The starting design was a 120-residue nanobody directed at Hcp, the tube protein of a type VI secretion system from Myxococcota.

Target sequence: MQNIFWEIDGIKGESTSAQGKDMIELLSFSHGVAMPLTAGPSNTSRASGRCVHNDFTITKYLDIASPTLNLKCCGGEDIKSMKVHIWKADVAGAPHKYMTYTFDSCIITSVSVTGGGDQPIETITFGYKKVTWDYAQQKQEAPGGAKGKSSASFSVEENKGK

Starting design: QVQLQESGGGLVQAGGSLRLSCAASGSIVIFELMGWYRQAPGKQRELVAHSYLGVEPYYADSVKGRFTISRDNAKNTVYLQMNSLKPEDTAVYYCNADTDDYTRPESDYWGQGTQVTVSS

All structures and outcomes here were predicted by computation, and none was tested experimentally. Numbering is sequential along each chain, not by an antibody scheme.

In the binder's CDR2, Y52 lay against target W87 and K97 and hydrogen-bonded to the K97 backbone, while H50 and Y58 met target P95. E32 in CDR1 formed a salt bridge with target K97. In CDR3, D98 paired with target K139 and K147, and Y102 rested on target D134, K149 and S151. Each trial mutated the best design so far, called the working design.

## Trial 1: E106D

The predicted binding outcome for E106D, compared with the starting design, was a gain. Neither the glutamate nor the shorter aspartate held a steady target contact, so the effect was probably indirect. Binder R45 gained contact with target A142 and binder Y102 with target A136, while binder D98 and D108 stopped resting on target K147. The mutation was kept.

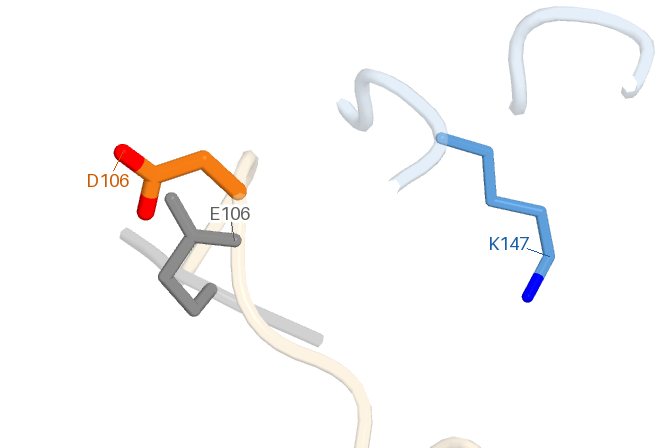
E106D is shown with target K147, with the old side chain in gray, the new one in orange and the target in blue. These views use one predicted model apiece and draw its polar contacts as dashes; the text follows the consensus of the predictions, so the two can differ.

## Trial 2: H50F and Y52F

For H50F with Y52F, the model indicated greatly impaired binding. Binder H50 had touched target P95, and binder Y52 had donated a hydrogen bond to the target K97 backbone. Phenylalanine kept both positions aromatic but removed their polar groups, and the variant could not be placed reliably. Rings alone seemed insufficient, and the pair was dropped.

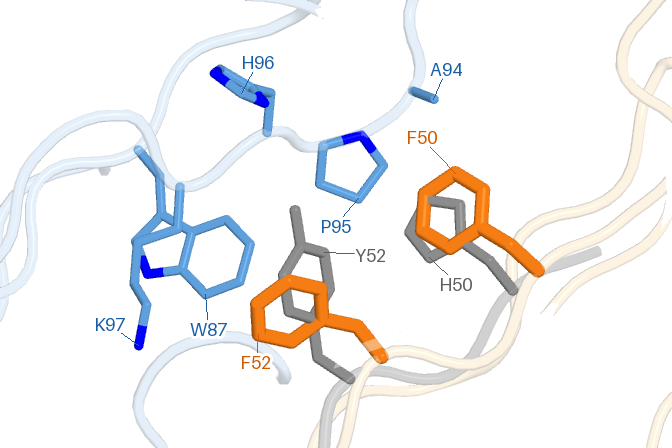
Y52F and H50F are shown with target W87, P95 and K97.

## Trial 3: Y58I and P105E

Taken together, Y58I and P105E appeared in the model to disfavor binding strongly. Binder Y58 had covered target G93, A94 and P95, whereas isoleucine reached only P95, suggesting that a flat ring suited this stretch better. Binder position 105 lost its light touch on target K147, and binder N96 its hydrogen bond to target K139. Neither mutation was kept.

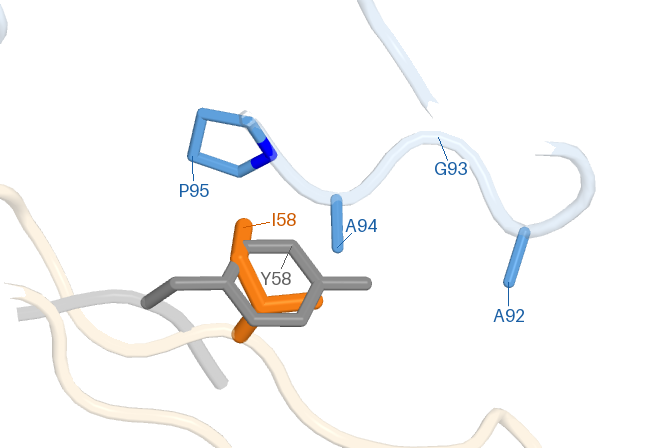
Y58I is shown with target A92, G93, A94 and P95.

## Trial 4: R104I and D106S

Carrying R104I and D106S, the binder formed a stronger predicted interaction than the working design. Neither old residue had a steady target contact; afterward, I104 just grazed target K149 and S106 still had none. Binder E32 gained a salt bridge to K149, although some contacts elsewhere were lost. Removing an arginine may have eased the approach to this lysine, but the mutations were not separated. Both were carried forward.

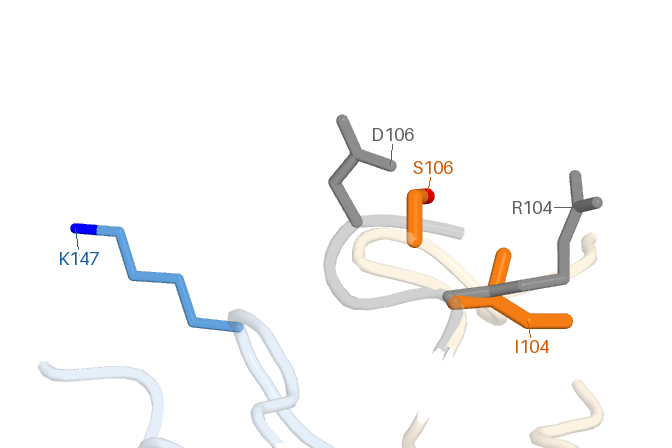
R104I and D106S are shown with target K147.

## Trial 5: E32I and Y102W

With E32I and Y102W, the binder was predicted to bind far more weakly than the working design. Binder E32 had paired with target K97 and K149, which uncharged isoleucine could not do, and tryptophan enlarged a ring that had lain along target D134 to A136. No dependable binding mode emerged, and both were discarded.

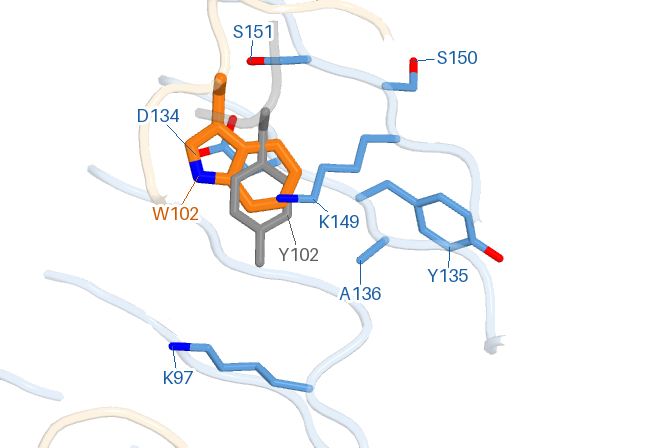
Y102W is shown with target D134, Y135, A136 and K149.

## Trial 6: Y52W and Y102W

Against the working design, the computed outcome for Y52W with Y102W was a large loss. The binder's tyrosines had occupied separate patches, Y52 at target W87 and K97, and Y102 at target D134 to A136 and K149. The bulkier rings may have fitted poorly, but the complex was too uncertain to show how. The pair was dropped.

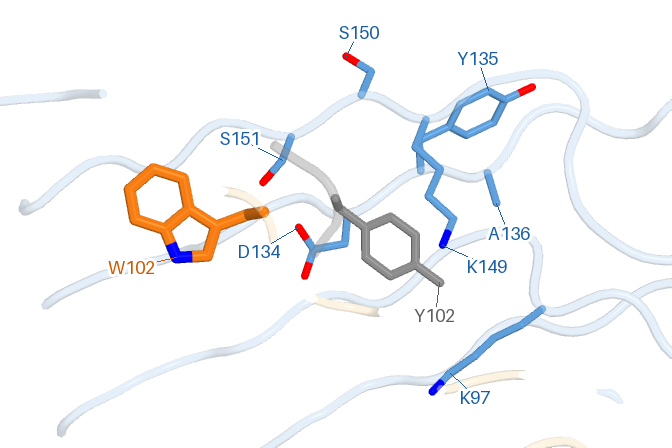
Y102W, with the variant laid onto the earlier design's pose, is shown with target D134, Y135, A136 and K149.

## Trial 7: L33K and Y52T

Modelling L33K with Y52T gave severely impaired binding. Threonine lacked the ring that binder Y52 had set against target W87 and K97. Binder L33 had only brushed target G145, and a lysine there may have been repelled by this lysine-rich surface. The variant had no reliable placement and was set aside.

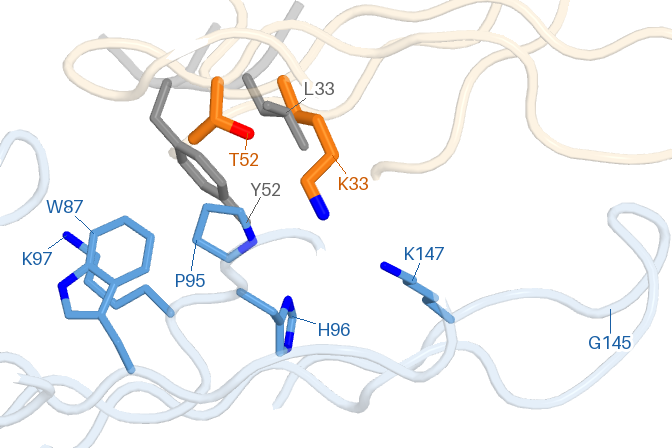
Y52T and L33K are shown with target W87, K97, G145 and K147.

## Trial 8: E32D and Y52I

As a pair, E32D and Y52I were predicted to disfavor binding heavily. Aspartate kept the charge that had engaged target K97 and K149 but had less reach. Isoleucine removed both the ring and the hydroxyl of binder Y52. With no trustworthy structure, these costs could not be told apart, and neither mutation was kept.

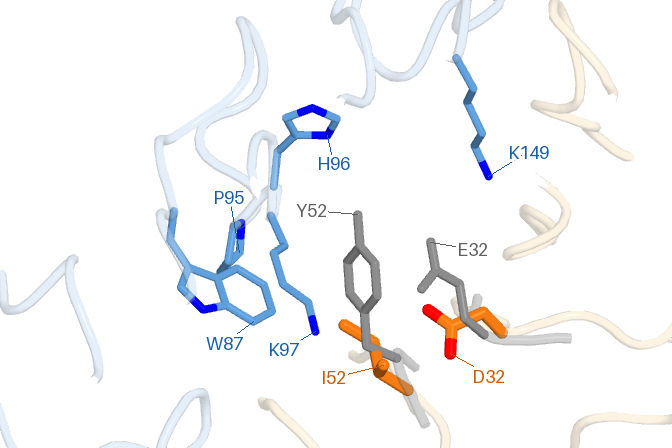
Y52I and E32D are shown with target W87, K97 and K149.

## Trial 9: D98K and D101T

Carrying D98K and D101T, the binder formed a far weaker modelled interaction than the working design. Binder D98 had formed a salt bridge with target K149, which binder D101 lightly touched. Removing two acids and adding a lysine plausibly turned attraction into repulsion. The binding mode became uncertain, and both aspartates stayed.

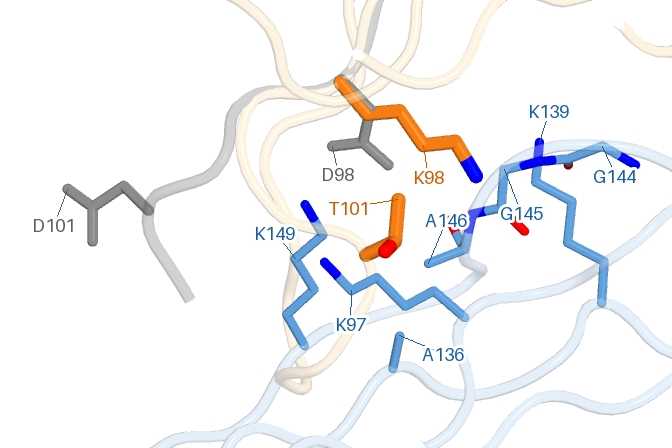
D98K and D101T, with the variant laid onto the earlier design's pose, are shown with target K139, G145 and K149.

## Trial 10: Y102N and P105D

The variant with Y102N and P105D was expected to bind far more weakly than the working design. Where binder Y102 had covered target D134 to A136 and K149, the smaller asparagine only skimmed target T132, D134 and S151. Binder position 105 lost its slight contact with target G148 and K149. The binder shifted, its E32 losing target K149 and its H50 losing target P95. The pair was rejected.

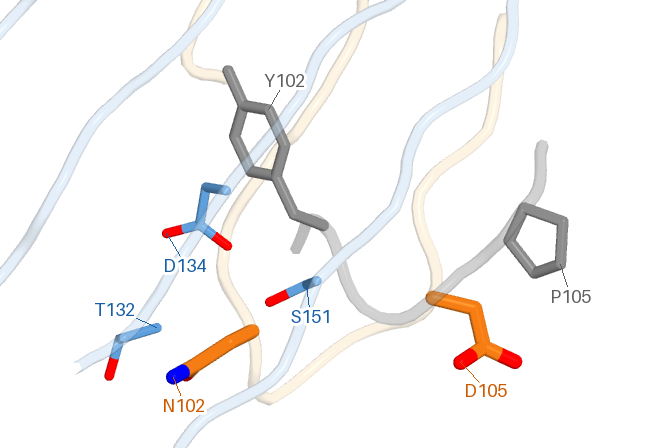
Y102N and P105D, with the old binder laid onto the new pose, are shown with target T132, D134 and S151.

## Trial 11: V55T and Y102W

The predicted outcome for V55T with Y102W, relative to the working design, was a large loss. The more polar threonine kept target Q19 and W87 but lost A18. Tryptophan kept target D134 and K149 and reached S151, but gave up Y135 and A136, so a larger ring did not cover more of this strand. Binder E32 also lost its salt bridge to target K149. Neither mutation was kept.

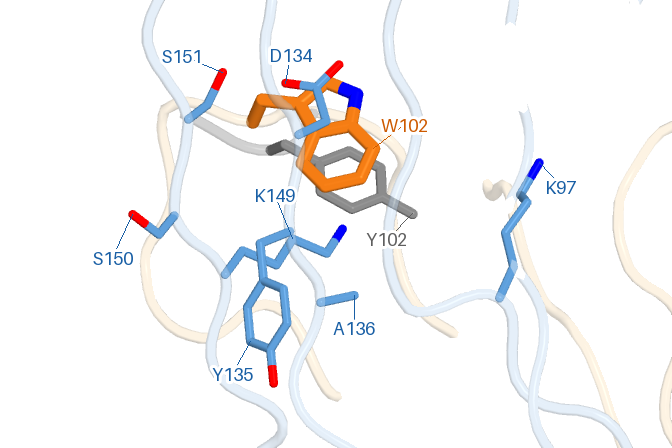
Y102W is shown with target D134, Y135, A136, K149 and S151.

## Trial 12: I30T and D108N

For I30T with D108N, the model indicated improved binding. Binder position 30 had no steady target contact before or after. Binder D108 had formed a salt bridge with target K139; the neutral asparagine hydrogen-bonded to that lysine and also lay against target G145. Binder Y52 gained target H96 and binder N96 gained target G144, while binder D98 traded its salt bridge with target K149 for simple packing. A closer fit to the target's glycine-rich loop may explain the gain, though neither mutation was tried alone. Both joined the working design.

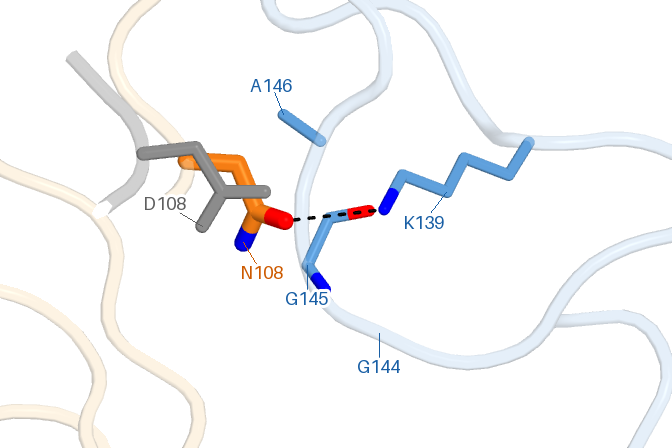
D108N is shown with target K139, G144, G145 and A146.

## Trial 13: D100L and Y102N

Taken together, D100L and Y102N appeared strongly unfavorable for predicted binding. Binder D100 had only marginal contact with target K149, but binder Y102 had covered target D134 to A136 and shared a backbone hydrogen bond with target S151. Losing the ring may have unseated CDR3, and losing an acid may have contributed. The variant could not be positioned with confidence and was dropped.

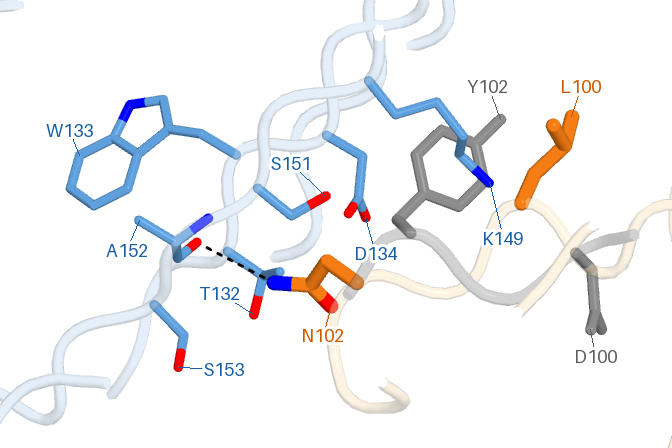
Y102N and D100L are shown with target D134, K149 and S151.

## Trial 14: H50I

Carrying H50I, the binder formed a weaker predicted interaction than the working design. Isoleucine still met target P95, so the local contact did not explain the loss. Elsewhere, binder E56 gained a salt bridge to target K21, but binder Y52, N96 and W110 lost their packing against target H96, G144 and P143, respectively. The branched side chain may have seated the binder less well than a flat ring. H50 stayed.

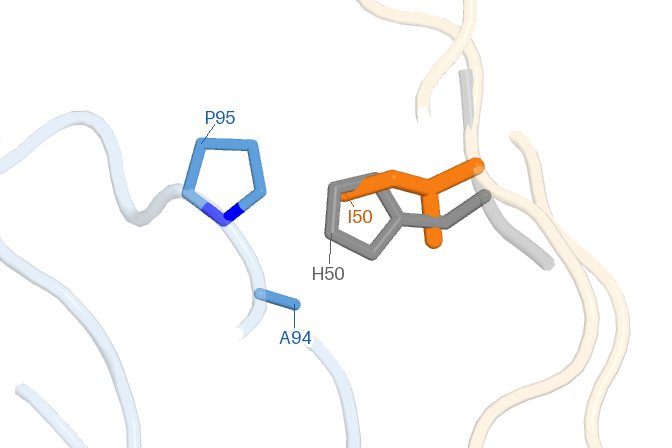
H50I is shown with target A94 and P95.

## Trial 15: Y52W

With Y52W alone, the binder was computed to bind far more weakly than the working design. Tryptophan still lay against target W87, H96 and K97, but its hydrogen bond went to the backbone of target P95 instead of K97. Binder E32 also lost its salt bridge to K97. Ring size and donor position therefore seemed to matter here, and Y52 was retained.

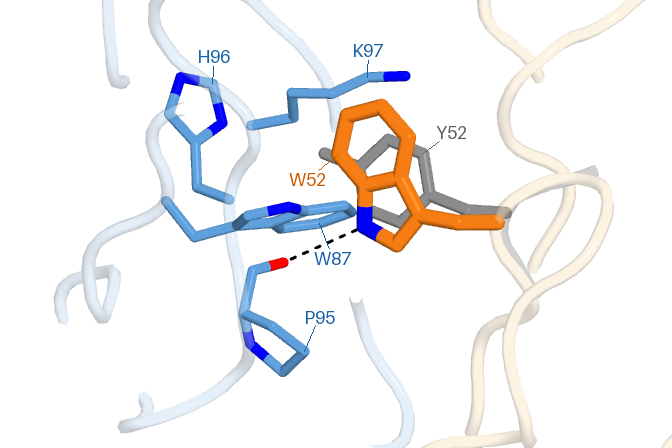
Y52W is shown with target W87, P95, H96 and K97.

## Trial 16: D98W and I104Y

Compared with the working design, the modelled outcome for D98W with I104Y was a large loss. Binder D98 had sat against target G145 and K149 and hydrogen-bonded to the A146 backbone, whereas binder I104 scarcely reached K149. Tryptophan may have been too bulky for the aspartate's site, but no reliable complex was available to confirm this. Both were discarded.

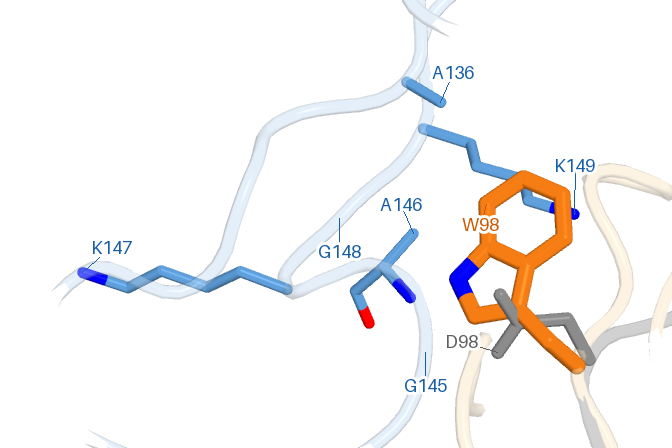
D98W, with the variant laid onto the earlier design's pose, is shown with target G145, A146 and K149.

## Trial 17: Y52F and N96L

Modelling Y52F with N96L gave impaired binding. Phenylalanine kept target W87 and K97 but lost H96 and the hydrogen bond to the K97 backbone. Leucine likewise kept target G144 but lost the bond to the G145 backbone. Each mutation removed a polar partner for the target's main chain, and either could have caused the loss. Neither was kept.

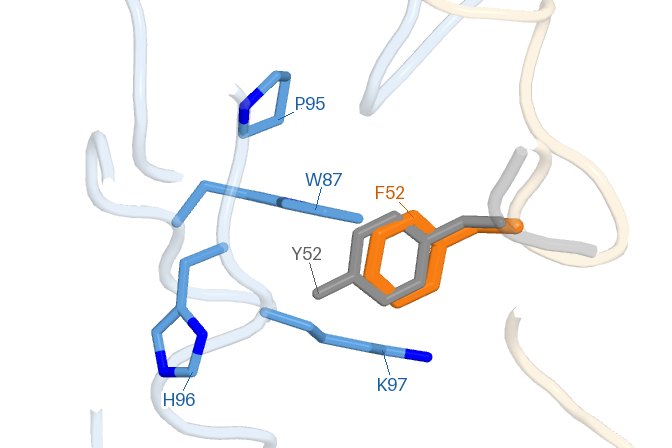
Y52F is shown with target W87, P95, H96 and K97.

## Trial 18: Y52S and P105W

In combination, Y52S and P105W were predicted to disfavor binding strongly. Serine kept a hydroxyl but was probably too short to replace binder Y52 against target W87, H96 and K97. Binder P105 had shared a backbone hydrogen bond with target K149, and its rigidity may have helped shape CDR3. The binding mode was unresolved, and the pair was dropped.

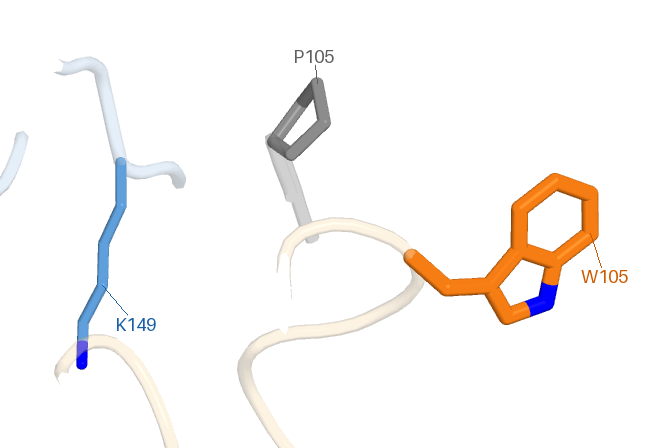
P105W, with the variant laid onto the earlier design's pose, is shown with target K149.

## What the predictions favored

The best design came from trial 12. It differed from the start by I30T, R104I, E106S and D108N, and was predicted to bind far better, with a confidently modelled interface.

Final design: QVQLQESGGGLVQAGGSLRLSCAASGSIVTFELMGWYRQAPGKQRELVAHSYLGVEPYYADSVKGRFTISRDNAKNTVYLQMNSLKPEDTAVYYCNADTDDYTIPSSNYWGQGTQVTVSS

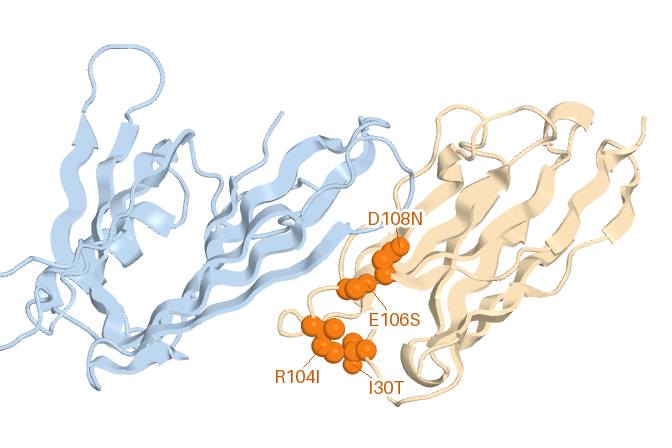
The final complex is shown with the target in pale blue, the binder in pale orange and the side chains that differ from the start as orange spheres.

The predictions most clearly favored tyrosine at binder position 52, with its ring against target W87, H96 and K97 and its hydroxyl at the K97 backbone. Every variant replacing it fared worse, although only tryptophan was tried alone. Histidine was preferred to isoleucine at binder position 50, beside target P95.

Paired mutations gave less direct support for the other positions. They favored keeping the binder's flat Y58 over target G93 to P95, its Y102 along target D134 to A136, its long acidic E32 at target K97 and K149, and its small polar N96 and D98 beside target G144 to A146.

The predicted gains came from changes around this core, including uncharged residues at binder positions 104 and 106 and an amide at 108 that still engaged target K139. For this target, the predictions favored refining those edges while avoiding larger or smaller replacements for the contact tyrosines, the loss of hydrogen bonds to the target backbone, and added positive charge near its lysines.